Tuning an antibody against a Sphingomonas DUF6894 protein

The target is a small DUF6894 family protein from Sphingomonas, possibly a single domain of it. The site spans several strands, their neighboring loops and the edge of a helix.

The target sequence: MPQFFLHLHECGRVTRDEEGFEFASVDDARQEAIRSARDIMCGTMHDGTLCLGCHIEVQDARGGPSFVVPFREAVRVSED

The starting antibody Fv, with heavy and light variable domains: VH: DVQLQESGPGLVKPSQSLSLTCSVTGYPLTRYDGLNWIRQFPGNKLEWMGYIFLSGQITYNPSLKNRVSITRDTSKNQFFLKLNSVTAEDTARYYCTRLDDDGLYWGQGTLVTVSA VL: DIVMTQSQKFMSTSVGDRVSITCKASQNVNKLLAWYQQKPGQSPKLLIYSISTRDTGVPDRFTGSGSGTDFTLTINNMKSEDLADYFCQQNYVSPRTFGAGTKLELK

Backbone model:
């Protein structure tokens, strides 16, 4: 089963995923990145902070392109 | 089922730009389907140049970022590489590669020769 | 950049032999090491990722091993169709980098 690594990028700091995850598809890895971004944002909202400029880098161990899931794309932000 | 076809001029003069197209056929692409550009020099050395997704997300090899531009046309399932200010050291076979749920696909590559 | 070194540029071997191709990274690349095979006139083909996981359709005579900075591709029961260039690649950090390759030749 393909292996993916989900790295957290926060204002230039990178917290690397050293263990990895196994997913059947790239879309499954993307959904986990979305869920992880939302979990982090929920955790920081208690402290009154929200990092919309942060992102999860999704890396496929098979050497394909890495893509990012920006925190702002993991949620819908309304101003009305 | 998935086909990747590189195309471009073959011969480019020094100091000009080379422009390549990667056409993807087969299954419909999603916004998280993406494409690497990789080149192979005479002597077989491989260099990753960068990648782009249909979403528009891009990452470049830092050694090339001042010269390379990777773009796409979502309506045509095409991806483009432009490399500016070429020299003889840019002579290589240029590949596009795609990774999806079914595997890693490489095109046949297109040879670009930079010569006066 | 992480430099990937394949110290043996050429290796001569015989059908049926066990062949080991080495790759050394200039920094720890965790598990993010892949091996590619390129036969003459063909595009590179992924053989192994995550150090030891064979890609779909790769014969079990190909095995990967190692950790951290030192990695090995082993071909058990060498066959004439295994005549190719072999490249390692790290995918741990950008830019992704390849070794210079090892050309496997039959005697």
């Amino acid at each position: 089963m393909p292996q993916f690594f989900l790295h957290l990028h926060e204002c230039g700091r990178v917290t690397r995923d050293e263990e990895g995850f196994e997913f059947a598809s790239v879309d499954d890895a993307r959904q986990e990145a979305i869920r992880s971004a939302r979990d982090i944002m929920c955790g920081t909202m208690h402290d009154g902070t929200l990092c919309l400029g942060c992102h999860i880098e999704v890396q496929d161990a098979r050497g394909g392109p890495s893509f990012v899931v920006p925190f702002r794309e993991a949620v819908r932000v309304s101003e009305d | 089922d998935v086909q990747l076809q590189e195309s471009g001029p073959g011969l480019v003069k020094p100091s000009q730009s080379l422009s390549l197209t990667c056409s993807v056929t087969g299954y419909p692409l999603t916004r998280y389907d993406g494409l690497n550009w990789i080149r192979q020099f005479p002597g077989n050395k491989l260099e990753w140049m960068g990648y782009i997704f249909l979403s528009g997300q891009i990452t470049y090899n830092p050694s090339l970022k001042n010269r390379v531009s990777i773009t796409r046309d979502t309506s045509k399932n095409q991806f483009f590489l432009k490399l500016n200010s070429v020299t003889a050291e840019d002579t290589a076979r240029y590949y596009c590669t795609r990774l999806d749920d079914d595997g890693l696909y490489w095109g046949q590559g297109t040879l670009v020769t930079v010569s006066a | 950049d992480i430099v990937m070194t394949q110290s043996q540029k050429f290796m001569s071997t015989s059908v049926g032999d066990r062949v080991s191709i080495t790759c050394k990274a200039s920094q720890n690349v965790n598990k993010l090491l892949a091996w590619y095979q390129q036969k003459p006139g063909q595009s590179p083909k992924l053989l192994i990722y995550s150090i030891s996981t064979r890609d779909t359709g790769v014969p079990d005579r190909f095995t990967g091993s190692g950790s951290g900075t030192d990695f090995t591709l082993t071909i058990n029961n060498m066959k004439s169709e295994d005549l190719a260039d072999y490249f390692c690649q790290q995918n741990y950090v950008s830019p992704r980098t390849f070794g210079a390759g090892t050309k496997l030749e039959l005697k």

Numbering runs sequentially along each chain. Antibody residues are marked heavy or light, and all others belong to the target. Every structure and every change in binding described here comes from a computer model, with no lab measurement. Each candidate is built on the current lead and compared with it.

Q: What happens with heavy R31D/Y51H and light Y49D?

A: The candidate ranks far worse. In the lead, heavy Arg31 forms a salt bridge with Glu73, heavy Tyr51 lies against Pro65 and Ser66, and light Tyr49 rests on Ala61 and Arg62. The variant has no reliable placement, so lost aromatic packing and reversed charge are only suspects.

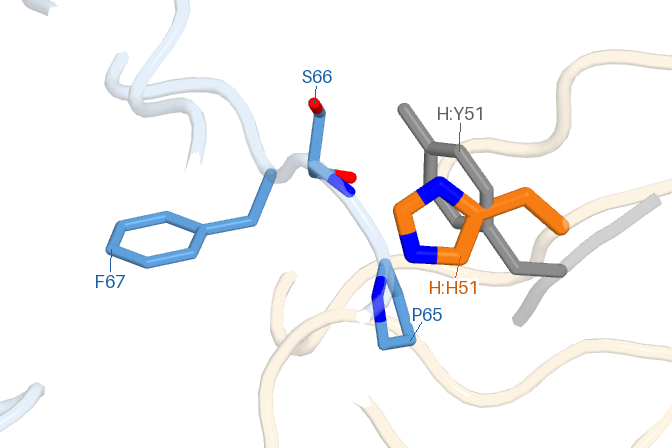
Heavy Y51H, overlaid on the lead's pose near Pro65, Ser66 and Phe67, with the old side chain gray, the new one orange and target residues blue. Throughout, dashed lines are the polar contacts of just the one model drawn; the description keeps to bonds found in a majority of the models.

Q: How does heavy Y32R fare with light K31R/S50A?

A: It ranks about level. Heavy Tyr32 lies against Arg30 and Phe67, whereas arginine pairs with Asp27 but sits close to the like-charged Arg30. Light Arg31 engages Gln3, Phe5 and the Glu19 backbone, while light Ala50 gives up a hydrogen bond to Gln3. Gains and losses may cancel.

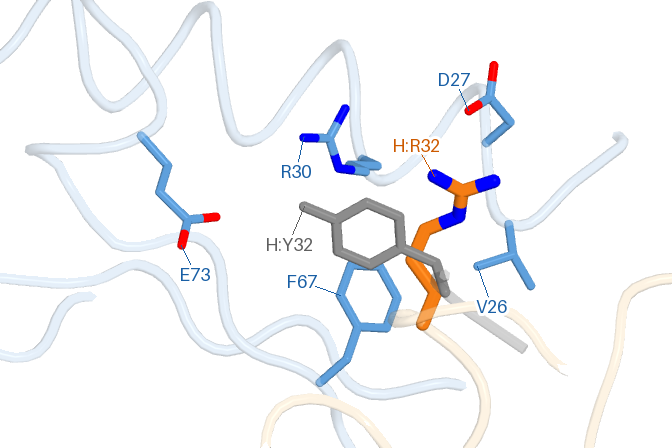
Heavy Y32R near Asp27, Arg30 and Phe67.

Q: What about heavy G34L alone?

A: Binding is less likely, by the model. Heavy Gly34 only grazes Pro65, and the leucine variant's placement is uncertain. Perhaps the loop needs glycine's small size or backbone freedom.

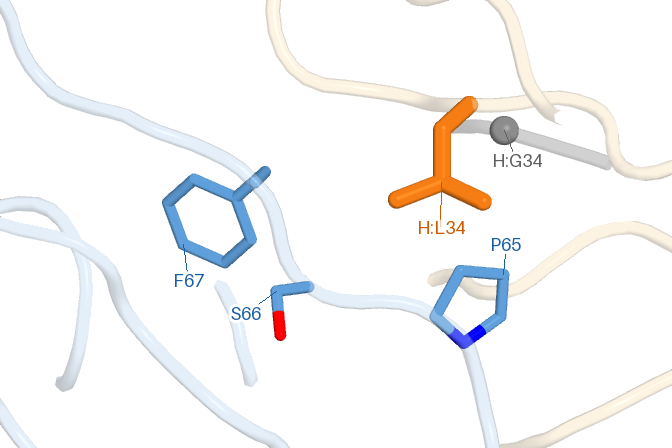
Heavy G34L near Pro65, Ser66 and Phe67.

Q: What does light Y92F do?

A: The ranking holds steady. Light Tyr92 rests on Arg16 and hydrogen-bonds to Glu18. Phenylalanine keeps the packing but loses that bond, suggesting the hydroxyl is dispensable.

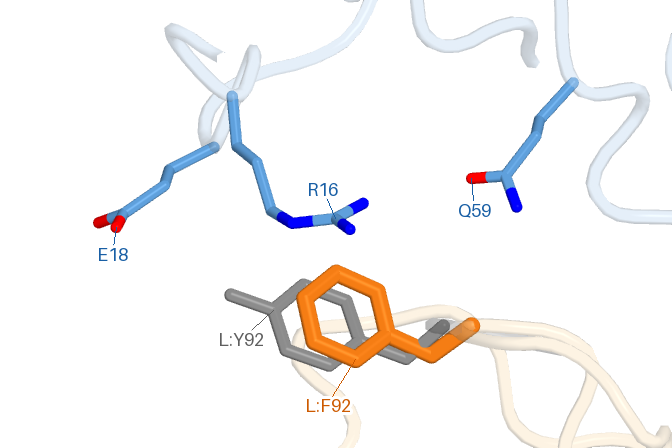
Light Y92F near Arg16, Glu18 and Gln59.

Q: And light L32E/N91Q/R96Q?

A: This comes out roughly even. Like the leucine it replaces, light Glu32 contacts Phe5, and it adds a salt bridge to Arg16 and a hydrogen bond to Gln59. Light Gln91 reaches the Ala61 and Gly63 backbone. Light Gln96, however, loses arginine's hydrogen bonds to Gly63, Gly64 and Ser66.

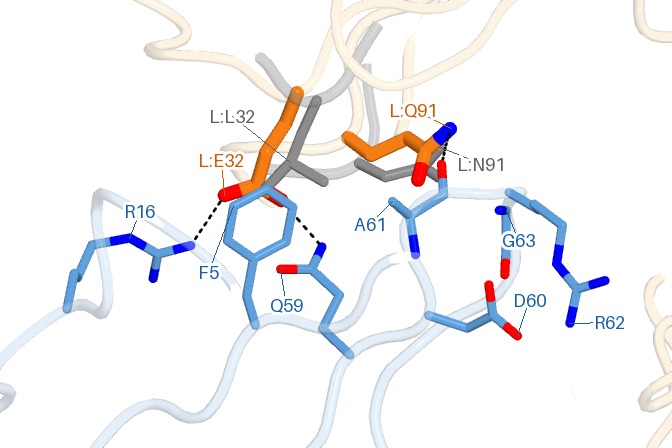
Light N91Q and L32E near Phe5, Arg16, Gln59, Ala61 and Gly63.

Q: Where does heavy R31K/F53Y/L104F with light Y92K land?

A: It ranks worse. The mutations alter heavy Arg31's link to Glu73, heavy Phe53's seat along Pro65 to Phe67, and heavy Leu104 near Arg62. Light Lys92 could also bring positive charge beside Arg16. Without a dependable pose, the cause stays open.

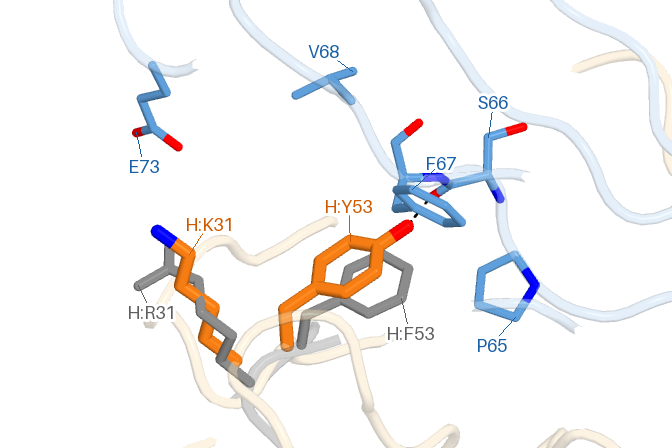
Heavy F53Y and R31K near Pro65, Phe67 and Glu73.

Q: What comes of heavy R31G/Y32W with light N30T?

A: The model sees little difference. Heavy Gly31 drops the Glu73 salt bridge, heavy Trp32 keeps Arg30 but leaves Phe67, and light Thr30 rests against Glu18 without asparagine's hydrogen bonds. Those polar links appear expendable in this combination.

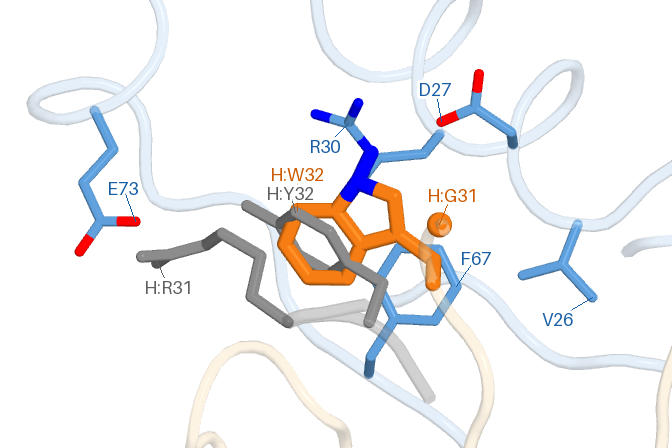
Heavy Y32W and R31G near Arg30, Phe67 and Glu73.

Q: How does heavy L35N/L99Q/D101I compare?

A: It is far less likely to bind, by the model. In the lead, heavy Leu35 brushes Pro65, heavy Leu99 nestles against Asp60, Arg62 and Gly64, and heavy Asp101 bonds to the Val26 backbone. Making the leucines polar may spoil packing, though no trustworthy pose confirms it.

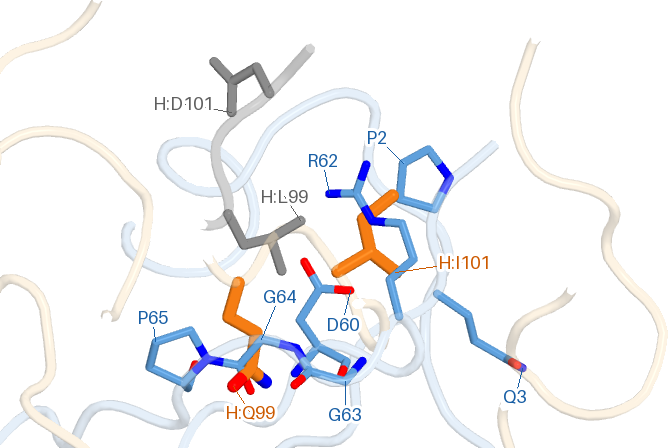
Heavy D101I and L99Q, overlaid on the lead's pose near Asp60, Arg62 and Gly64.

Q: What about heavy Y51R/L99Q with light N91S/Y92T?

A: This ranks far worse, with no settled pose. It removes the rings beside Pro65 and Arg16 and shortens light Asn91, whose backbone bonds to Gln59. Heavy Tyr51 and Leu99 have each been replaced in an earlier steep drop, which hints at their importance without isolating either.

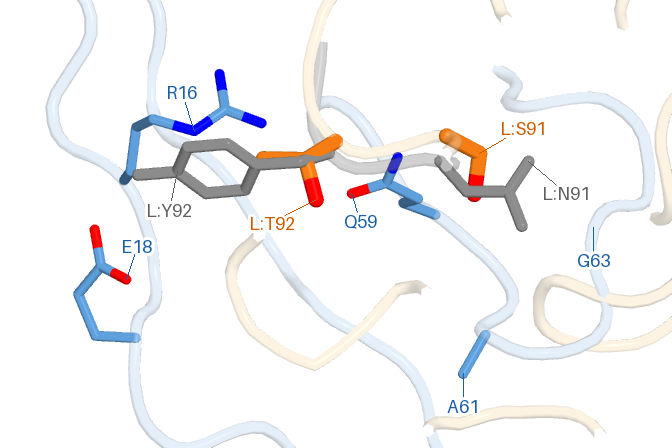
Light Y92T and N91S, overlaid on the lead's pose near Arg16, Glu18 and Gln59.

Q: What is the effect of light R96Y?

A: It ranks better and becomes the current lead. Arginine's hydrogen bonds to Gly63, Gly64 and Ser66 disappear, and tyrosine only skims Gln59 and Ser66, while light Asn91 gains a bond to the Ala61 backbone. These contacts do not fully explain the gain. A neutral ring may fit here without the cost of burying a charge.

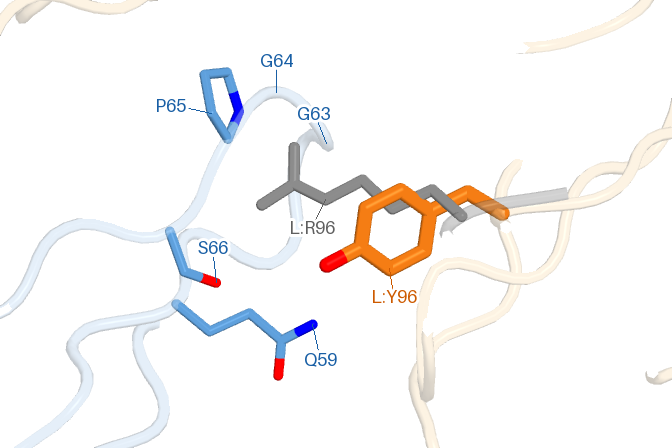
Light R96Y near Gln59, Gly63, Gly64 and Ser66.

Q: How does light Y49F fare?

A: Its rank is essentially unchanged, so the tyrosine stays. Both rings rest on Ala61 and Arg62, and phenylalanine also reaches Pro2. The ring seems to matter more than its hydroxyl.

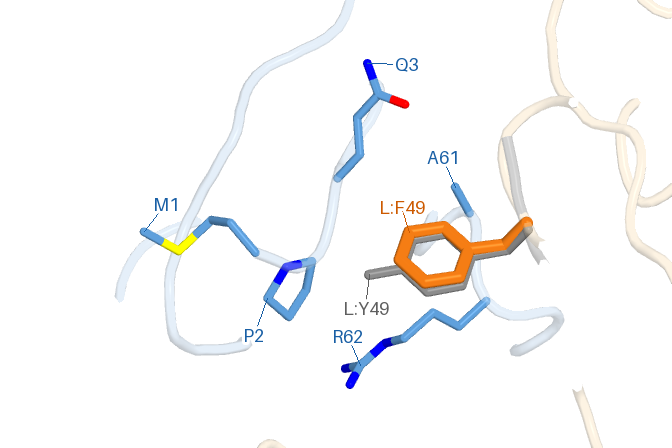
Light Y49F near Pro2, Ala61 and Arg62.

Q: And light L32W?

A: The model finds it less likely to bind and cannot place it reliably. Light Leu32 fits against Phe5 and Ala61. Since glutamate is tolerated there in combination, tryptophan's bulk is a plausible problem.

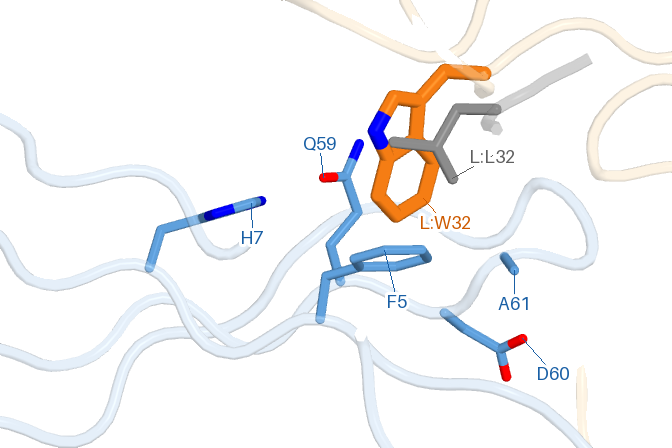
Light L32W near Phe5, Gln59 and Ala61.

Q: What happens with heavy G34L/T59A and light V93I?

A: The candidate ranks worse, and its pose is uncertain. Heavy Thr59 has no consistent target contact, and light Val93 only grazes Arg16. Heavy G34L, beside Pro65, already hurts alone and is the likeliest cause.

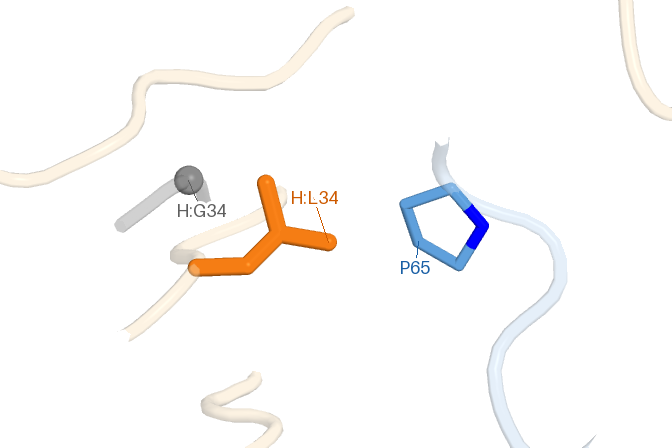
Heavy G34L near Pro65.

Q: What does heavy N36F/D100Y/D101Y do?

A: Binding becomes less likely, by the model. Rings replace heavy Asn36 near Gly64 and Pro65, heavy Asp100 near Arg62, and heavy Asp101 against Ser25 and Val26. Crowding is possible, but no clear pose emerges to show it.

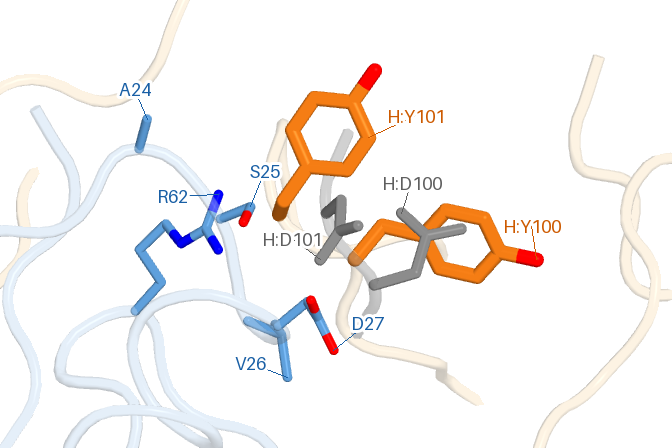
Heavy D101Y and D100Y, overlaid on the lead's pose near Ser25, Val26 and Arg62.

Q: How about heavy F53L/D102Y with light V93I?

A: This ranks better, and all three mutations join the current lead. Heavy Leu53 keeps phenylalanine's packing on Pro65 and Phe67, while heavy Tyr51 takes up contact with Ser66. Heavy Tyr102 loses aspartate's faint touch on Arg62, and light Ile93 still just brushes Arg16. Subtle repacking may help, but no single mutation can be credited.

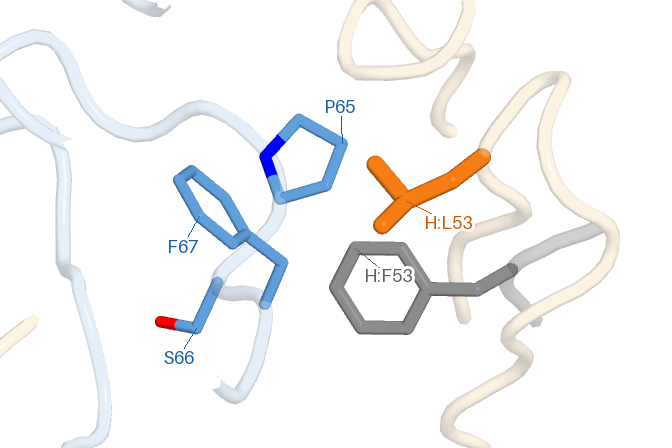
Heavy F53L near Pro65, Ser66 and Phe67.

Q: What comes of light N30G?

A: It is more likely to bind, by the model, and is carried forward. Asparagine lies against Glu18 and bonds to its backbone, whereas glycine hardly meets it. The contacts offer no explanation, though glycine may let the loop relax.

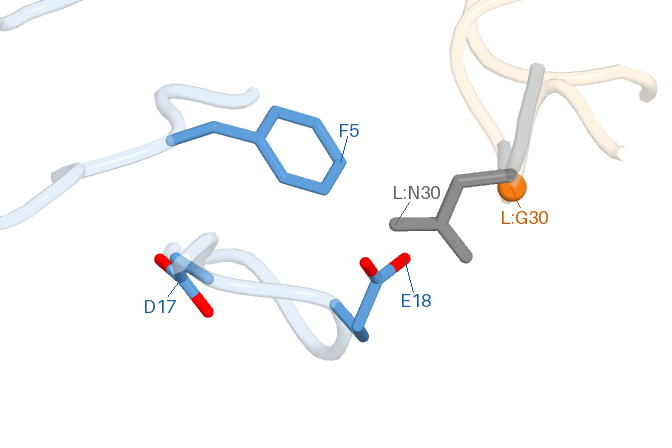
Light N30G near Phe5, Asp17 and Glu18.

Q: Where does heavy R31E/Q57Y/D101S with light S94P land?

A: It ranks better and takes the lead. Heavy Arg31 has no stable partner by now, while glutamate forms a salt bridge with Arg30. Heavy Gln57 only skims Phe67 and Val68, but tyrosine lies against His55 and Val68 and hydrogen-bonds to His55. Heavy Ser101 trades Ser25 and Val26 for a backbone bond to Arg62, and light Pro94 brushes Arg16. Heavy Tyr32 also gains hydrogen bonds to Asp27 and Arg30. Charge pairing and added packing plausibly contribute, though their shares are unknown.

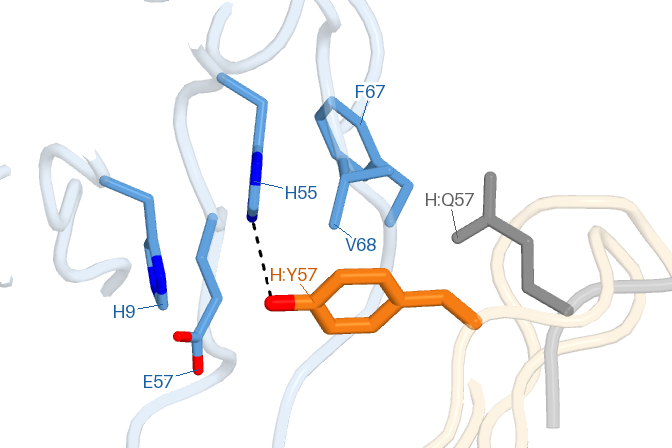
Heavy Q57Y near His55, Phe67 and Val68.

That candidate is the overall best. It carries heavy R31E/F53L/Q57Y/D101S/D102Y and light N30G/V93I/S94P/R96Y, ranks far better than the start, and has a confidently predicted interface.

The final sequence: VH: DVQLQESGPGLVKPSQSLSLTCSVTGYPLTEYDGLNWIRQFPGNKLEWMGYILLSGYITYNPSLKNRVSITRDTSKNQFFLKLNSVTAEDTARYYCTRLDSYGLYWGQGTLVTVSA VL: DIVMTQSQKFMSTSVGDRVSITCKASQNVGKLLAWYQQKPGQSPKLLIYSISTRDTGVPDRFTGSGSGTDFTLTINNMKSEDLADYFCQQNYIPPYTFGAGTKLELK

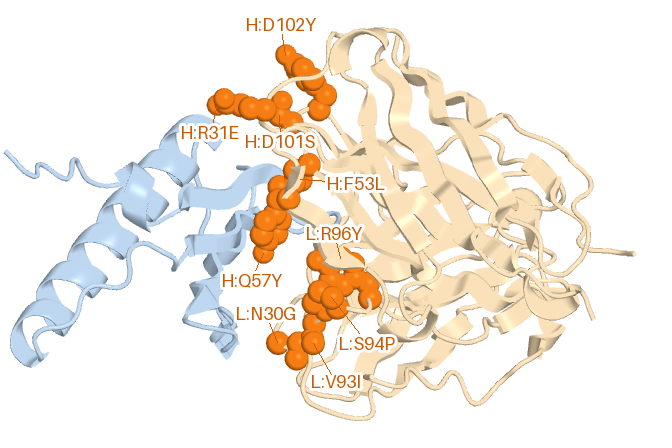
The final complex, with the target pale blue, the antibody pale orange and side chains that differ from the start as orange spheres.

The predictions favor a binder that wraps the target's stretch from Gln59 to Val68 in neutral, well-fitting side chains. Light Tyr49 and heavy Leu99 flank Arg62, heavy Tyr51 and Leu53 cover Pro65, and heavy Tyr57 reaches His55 and Val68. Beside Gly64, light position 96 does better with tyrosine than arginine, while light Asn91 supplies hydrogen bonds to the loop's backbone.

At the edges, the best model pairs the target's Arg30 with an acid at heavy 31 and a tyrosine at heavy 32. Arg16 takes an aromatic ring at light 92, Phe5 takes a medium-sized side chain at light 32, and glycine is preferred at light 30.

The predictions disfavor leucine at heavy 34 and tryptophan at light 32. Less certainly, since the mutations come in groups, they argue against replacing heavy Tyr51 or Leu99 with more polar residues, or loading heavy 36, 100 and 101 with rings. Extra hydrogen bonds alone are a poor guide to predicted binding at this site.